A proline in a surface loop of CutA, a bacterial divalent-cation tolerance protein, lies at the heart of the site addressed by this 72-residue minibinder. Nothing here is measured: every structure and outcome comes from a computational prediction.

Target sequence: MPVNHQIILCTCPDQCSAETIAHLLIERHLAACVNILPGLTSIYRWQNTVETAQEHLLLIKSNRQGFPAIETLIKENHPYQIPEIIALPIENGSREYLQWIDSCHSPD

Starting binder: DEEIFAELVAEYPFTPEQREVARRRIMEVLAPVARRLGKPPSDEKARFIIAMHLRWLAEKFKDPAVFEELKQ

The predicted pose of the binder on its target:
């Protein structure tokens, strides 16, 4: 069976956009937890120029079914036109923690 | 961008010092947005970004210690 739980990576240009998106994801029951990691140095090529930027990384704990809604929310609230949104399957996790992730996607 | 900022910041009861900190930080985020796009963002996108940041800063400015950190 496909892995159900995912970590979604999203890079934000600053603390404000990271916190705004993280809070929205939690409030709408799309993620169980969002970690915000500051101090990200991004080096990339854009339009034939190598760019360097200081950014923030979101680690979004969710499941496979939540990805489309998470992608939509991020795109609607992200300062960048093409935000980084990449899902990685959680190969293993403690059973209780994974069950907690599932419980957070059910509005109560 | 400065015109959109001036319009939107008027809705907040910021002191002159708070307004200048807000302007600086918002212009700092608009720079990487423009670089990633290769041109200035549309007025609609710029307005969204500025509004988002003003709401966030208004909450942060309530704590004087946080305001002092943001001045850096």
């Amino acid at each position: 069976m496909p892995v159900n739980h995912q970590i979604i990576l999203c890079t934000c240009p600053d603390q404000c956009s990271a916190e705004t998106i993280a809070h929205l994801l939690i409030e709408r029951h799309l993620a169980a937890c969002v970690n915000i990691l500051p101090g990200l140095t991004s080096i990339y090529r854009w339009q034939n120029t190598v760019e360097t930027a200081q950014e923030h990384l979101l680690l979004i704990k969710s499941n496979r079914q939540g990805f489309p809604a998470i992608e939509t929310l991020i795109k609607e609230n992200h300062p960048y036109q093409i935000p980084e949104i990449i899902a990685l399957p959680i190969e293993n996790g403690s059973r209780e923690y994974l069950q907690w992730i599932d419980s957070c996607h059910s509005p109560d | 961008d400065e015109e959109i900022f001036a319009e939107l910041v008027a809705e907040y009861p910021f002191t002159p010092e708070q307004r200048e900190v807000a302007r600086r930080r918002i212009m700092e985020v608009l720079a990487p947005v423009a670089r990633r796009l290769g041109k200035p963002p549309s007025d609609e996108k710029a307005r969204f970004i500025i509004a988002m940041h003003l709401r966030w800063l208004a909450e942060k400015f309530k704590d004087p210690a946080v305001f002092e950190e943001l001045k850096q």

That proline is target P79. At the start, binder helix 2 lies across the target's P79–Q81 and P13–D14 loop segments and forms salt bridges to E51 and E55. Binder helix 3 runs from target N77 and P79 to the helical stretch from Q15 to T20. Each step makes replacements in the working design, meaning the best binder so far, and is compared with it.

## Step 1: L37F/I49M

Binding with L37F/I49M is predicted to worsen sharply. Beforehand, binder L37 rests against target Q81 and binder I49 against target P79. The variant cannot be placed reliably on the target, so its contacts are unknown. The bulkier or longer side chains may fit this loop poorly.

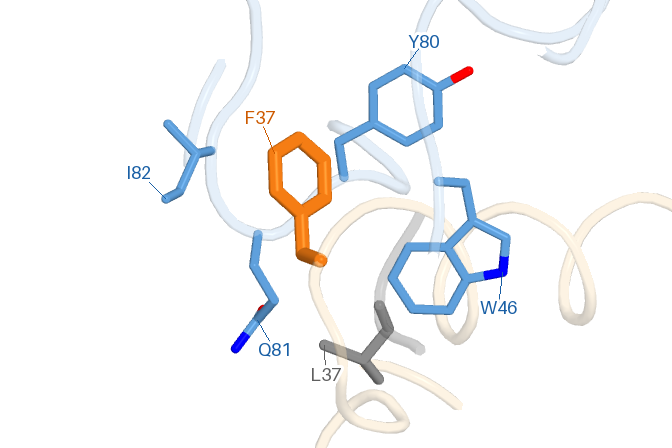
L37F, with the old side chain in gray, the new one in orange, and target W46, Y80, Q81 and I82 in blue. In every panel, a dashed line is a polar contact in that particular model; some don't hold up in repeat predictions, and the text doesn't count them.

## Step 2: V33I/R36S

V33I/R36S is worth a look, because it greatly impairs modelled binding. Binder I33 meets target P79 and Y80 just as valine does. Binder S36 makes a hydrogen bond from its backbone to target W46, but gives up the arginine's salt bridge to E55 and contact with Y80. Losing that long, charged side chain is the likelier cost.

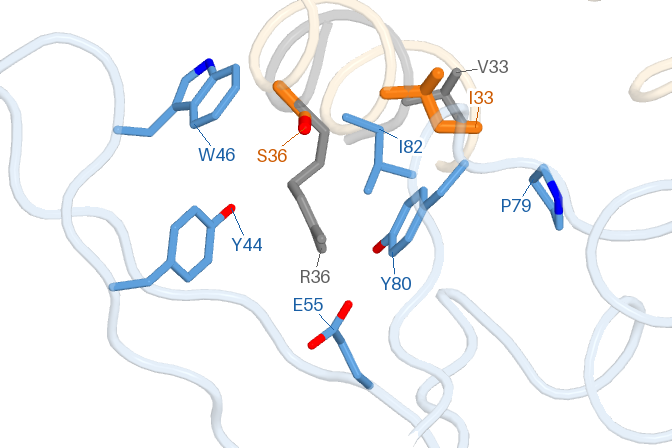
R36S and V33I near target Y44, W46, E55, P79 and Y80.

## Step 3: V29F/L37N

Introducing V29F/L37N is expected to raise binding to the target. Binder F29 keeps the valine's contacts with target P13 and D14 and also reaches P79, spanning both loops. Where leucine only leans on target Q81, binder N37 hydrogen-bonds to the backbone of P79 and Q81 and lies against Y80 and Q81.

A flat ring suits proline surfaces and an amide suits exposed backbone, so either replacement could contribute. Both enter the working design.

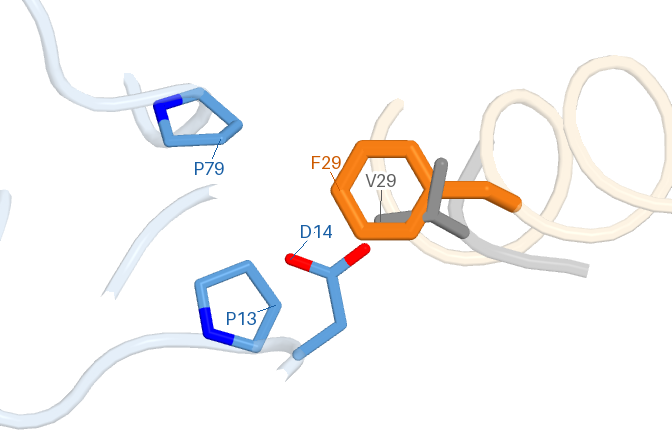
V29F beside target P13, D14 and P79.

## Step 4: N37F/W56Y

With N37F/W56Y, the complex is predicted to form far less readily. No dependable bound arrangement emerges, so only the old contacts offer clues. Phenylalanine cannot supply the hydrogen bonds from binder N37 to the target backbone, and tyrosine may not match the reach of binder W56 across target Q15, C16 and E19.

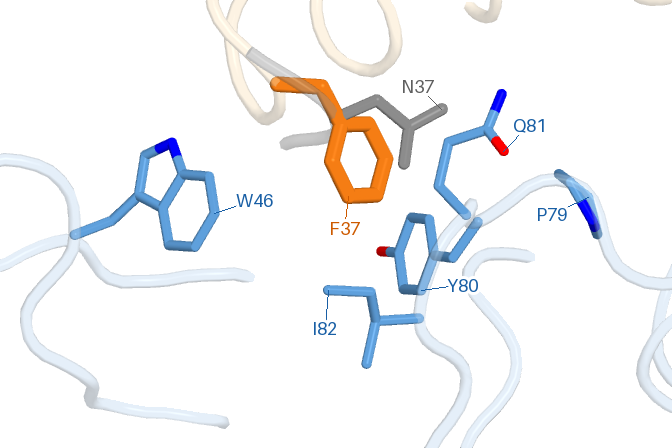
N37F with target W46, P79, Y80, Q81 and I82.

## Step 5: N37L/F48W

N37L/F48W is likely a major setback for predicted binding. Back at binder position 37, leucine only grazes target Q81 and makes no hydrogen bonds to the loop. Nearby, binder V33 loses target P79 and binder R36 loses its salt bridge to E55. Binder W48 adds target H78 to the existing N77 contact, apparently too little to offset the changes along helix 2.

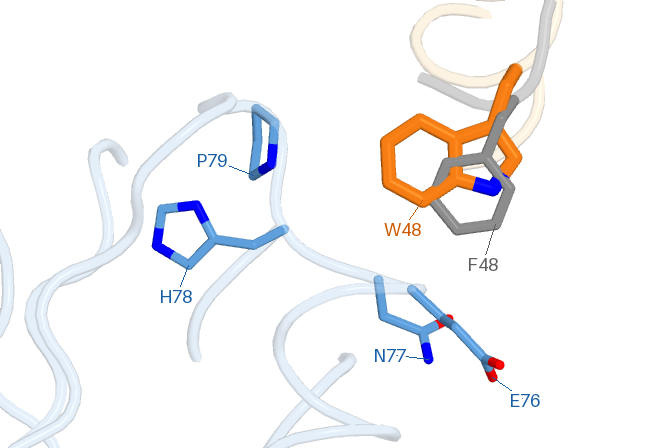
F48W beside target E76, N77, H78 and P79.

## Step 6: F29L/K45L

Computed against the working design, F29L/K45L is negative for binding. Binder L29 still touches target P13 and D14 but falls short of P79. Binder L45 lacks the lysine's hydrogen bond to the backbone of target H78 and only brushes P79. Both replacements reduce contact with the proline, which may explain the decline.

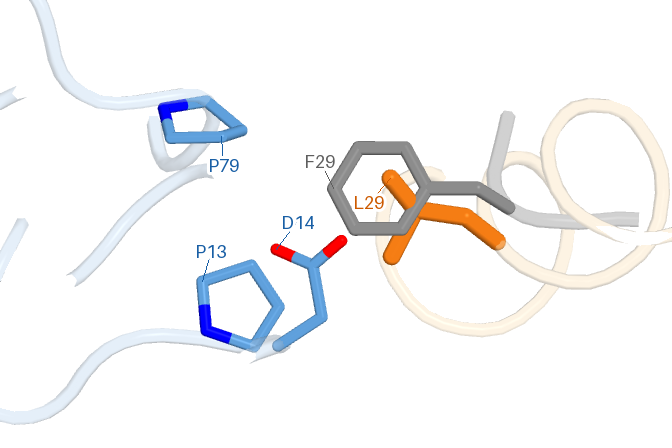
F29L beside target P13, D14 and P79.

## Step 7: F29M/K39M

Binding with F29M/K39M worsens in the prediction. Binder M29 retains target D14 but neither proline, although binder V33 now reaches P13. In the binder's loop, K39 has only a glancing contact with target Q81, and M39 has no lasting one. Exchanging the ring at 29 for a flexible chain therefore seems the larger loss.

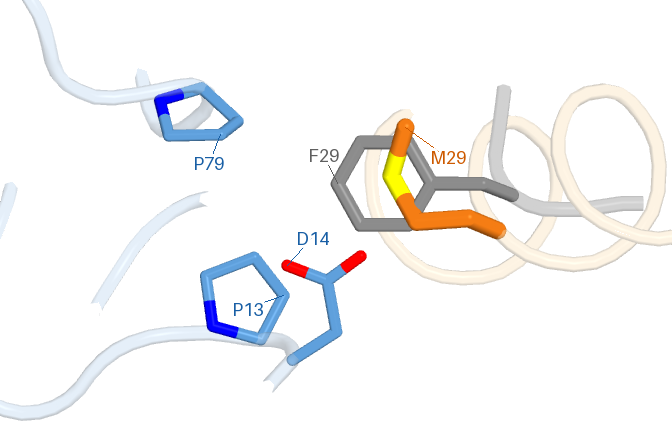
F29M with target P13, D14 and P79.

## Step 8: R36Y/W56Y

R36Y/W56Y deserves a look, because it is predicted to impair binding severely. In the working design, binder R36 lies along target Y44 and Y80, hydrogen-bonds to Y80 and pairs with E55. Tyrosine stays against Y80 and bonds to the backbone of target I82, but has no charge to offer E55.

Binder Y56 keeps target Q15 and C16 while losing E19, including the tryptophan's hydrogen bond. Both positions thus let go of a target glutamate, and either loss could matter.

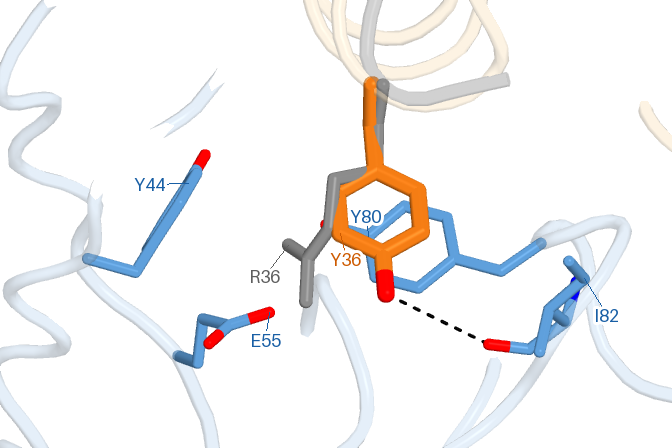
R36Y among target Y44, E55, Y80 and I82.

## Step 9: F29L/K45D

Introducing F29L/K45D is expected to lower binding. Binder L29 again misses target P79, and binder D45 has no persistent partner. Unlike lysine, a charged aspartate cannot donate a hydrogen bond to a backbone carbonyl, which plausibly explains the lost link to target H78. Binder M52 also comes away from target C16 and S17.

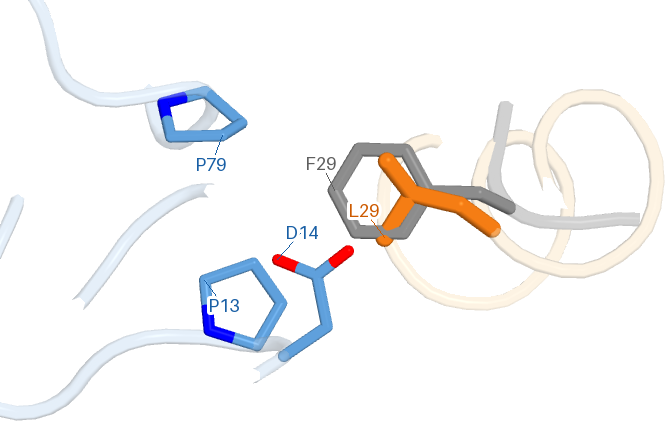
F29L near target P13, D14 and P79.

## Step 10: F29E/F48L

With F29E/F48L, the modelled complex forms much less readily. Binder E29 holds none of the ring's contacts, perhaps because a carboxylate is unwelcome beside target D14 and the nonpolar prolines. Binder L48 only skims target E76 and N77, whereas F48 sits against N77. A new hydrogen bond from binder K45 to the backbone of target K75 does not appear to compensate.

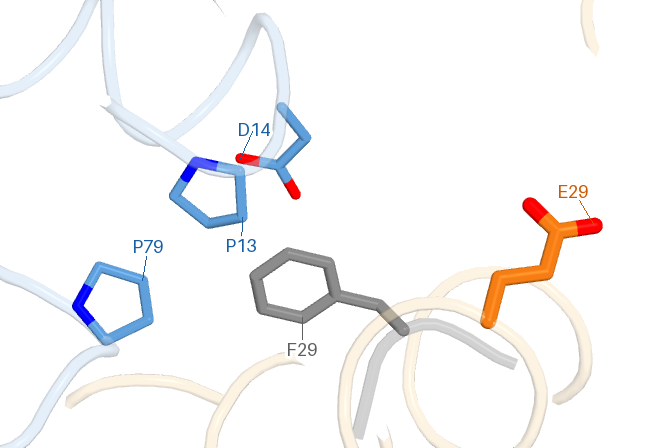
F29E beside target P13, D14 and P79.

## Step 11: F29W/M52R

F29W/M52R is likely a large setback for computed binding. Despite its size, binder W29 touches only target D14, suggesting that it does not fit between the prolines. Binder R52 keeps target T20 and hydrogen-bonds to S17 and the N77 backbone, but gives up the methionine's contact with C16. Binder F48 also loses target N77, so the new polar bonds come with poorer packing.

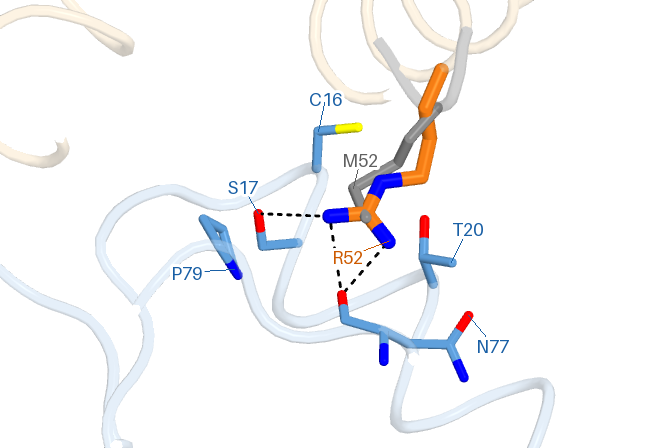
M52R among target C16, S17, T20, N77 and P79.

## Step 12: F29H/K39R

Computed against the working design, F29H/K39R is strongly negative for binding. Binder H29 touches target P13 and hydrogen-bonds to D14, but leaves P79. Binder R39 loses the lysine's faint contact with target Q81. A smaller, polar ring seems a poor substitute for one that spans both loops.

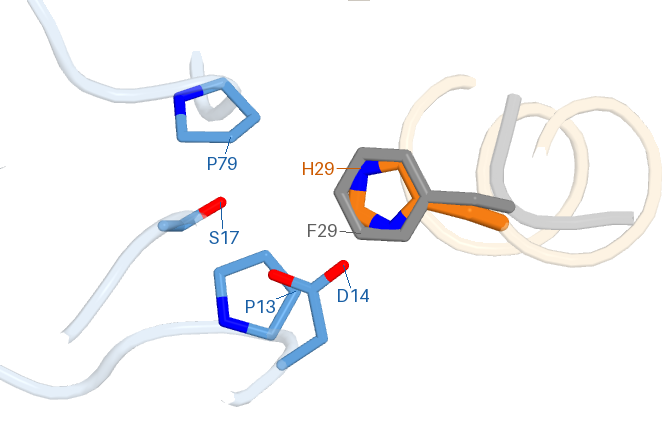
F29H with target P13, D14, S17 and P79.

## Step 13: F29G/K39R

Binding with F29G/K39R is predicted to worsen greatly. With no side chain, binder G29 makes no steady contact, and binder V33 picks up target P13. Binder R39 grazes target Q81 much as lysine does, which points to the missing ring as the probable cause.

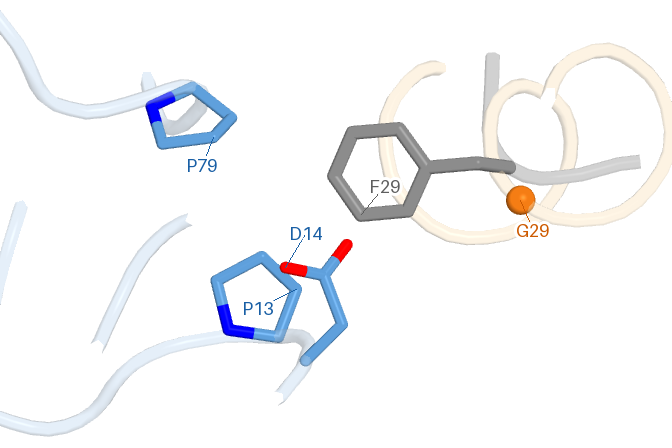
F29G beside target P13, D14 and P79.

## Step 14: P41L/F48R

P41L/F48R is worth a look, because it improves predicted binding. Where F48 simply rests on target N77, binder R48 hydrogen-bonds to N77 and to the backbone of E76. Binder K45 trades its contact with target P79 for bonds to the backbone of K75 and E76, and binder M52 exchanges target S17 for N77.

Target K75–N77 ends a helix, where free carbonyls generally welcome positively charged donors, and this may underlie the gain. Binder L41 only brushes target P79, while P41 has no lasting contact, but removing a proline could also let the binder's loop adjust. Both replacements join the working design.

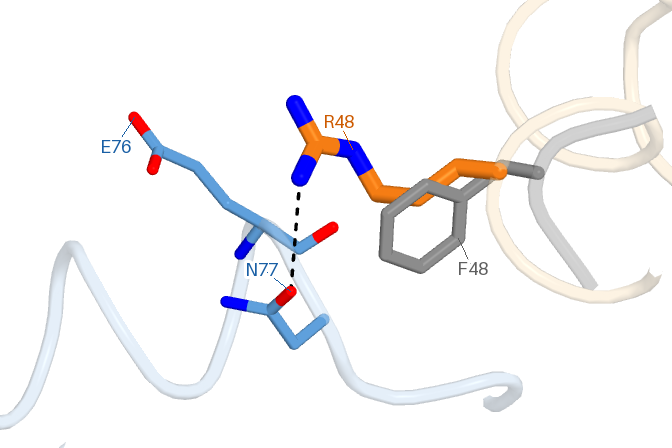
F48R beside target E76 and N77.

## Step 15: F29L/L41V

Introducing F29L/L41V is expected to lower binding steeply. Both binder positions lose touch with target P79. Binder K45 also loses its bonds to target K75 and E76, and binder R48 its bond to N77, although binder K60 gains a salt bridge to E19. These distant changes suggest that helix 3 settles differently.

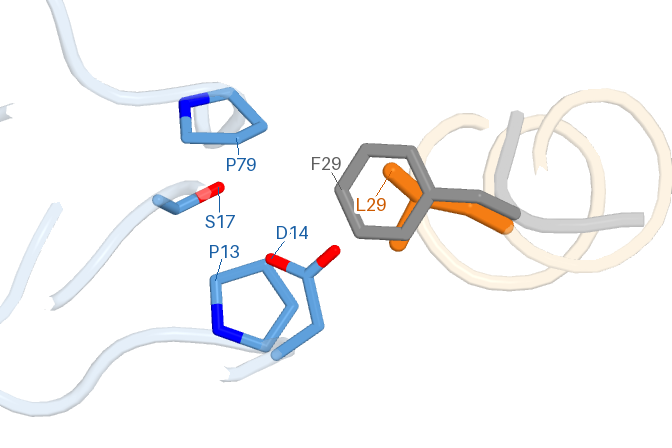
F29L with target P13, D14, S17 and P79.

## Step 16: N37V/H53Y

With N37V/H53Y, the complex is predicted to form far less readily. Binder V37 sits at the fringe of target P79 and Q81, without the asparagine's hydrogen bonds. Binder Y53 keeps target C16 but drops the histidine's bond to D14. Binder K45 and R48 lose the same bonds as in step 15, so the decline may reflect a broadly disrupted polar network.

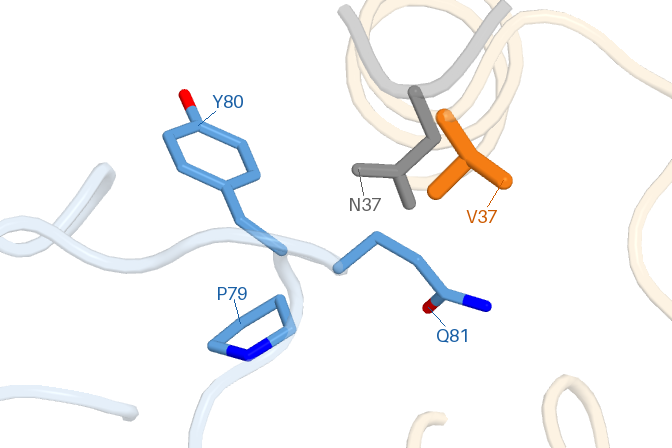
N37V beside target P79, Y80 and Q81.

## Step 17: F29Y/R48H

F29Y/R48H is likely a serious setback for modelled binding. The contacts do not readily explain it. Binder Y29 keeps target P13, D14 and P79 and adds a hydrogen bond to D14, while binder H48 bonds to the same partners as arginine. Binder K45 loses the target E76 backbone but regains P79. Burying a hydroxyl or losing the positive charge could be costly, though both ideas are conjecture.

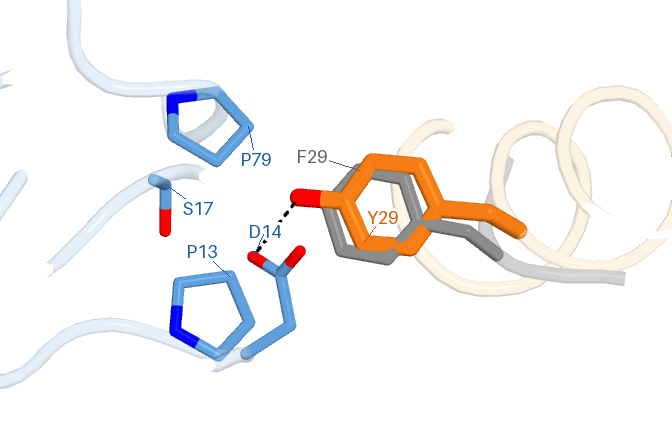
F29Y with target P13, D14, S17 and P79.

## The resulting design

The best design is the one from step 14, carrying V29F/L37N/P41L/F48R. It is predicted to bind far better than the starting binder, and its interface is modelled with confidence.

Final binder: DEEIFAELVAEYPFTPEQREVARRRIMEFLAPVARRNGKPLSDEKARRIIAMHLRWLAEKFKDPAVFEELKQ

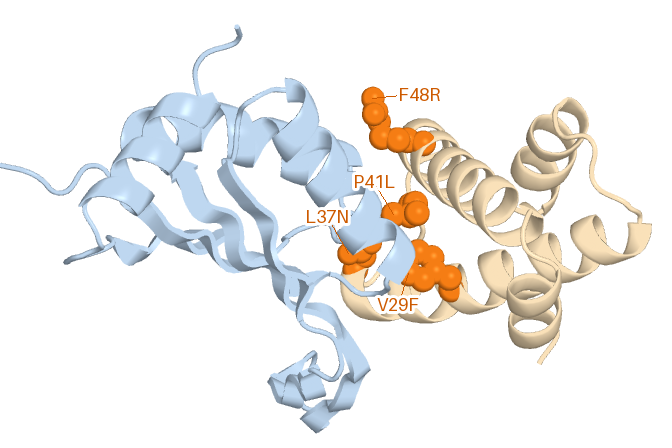
The whole final complex, with the target in pale blue, the binder in pale orange and the side chains that differ from the start as orange spheres.

## What CutA wants from a binder

The predictions favor a binder that covers target P79 with nonpolar side chains and hydrogen-bonds to the backbone around it. Because the replacements come in pairs, preferences at single positions are inferences.

On binder helix 2, they favor phenylalanine at 29 to span target P13, D14 and P79, asparagine at 37 to bond to the backbone of P79 and Q81, and arginine at 36 to lie along Y44 and Y80 while pairing with E55. Binder V33, together with I49 from helix 3, completes the cover over the proline.

On binder helix 3, they favor long, positively charged donors, K45 and R48, facing target K75–H78. Binder M52, H53 and W56 gather around target C16, with the histidine bonding to D14 and the tryptophan to E19. Binder loop positions 39 and 41 make little direct contact, though L41 may help indirectly.

The predictions argue against nonpolar side chains at binder position 37, removing the positive charge at 36, 45 or 48, and swapping F29 for something smaller, larger or more polar. An added hydrogen bond is no guarantee of better predicted binding, especially when existing packing or a salt bridge is lost along the way.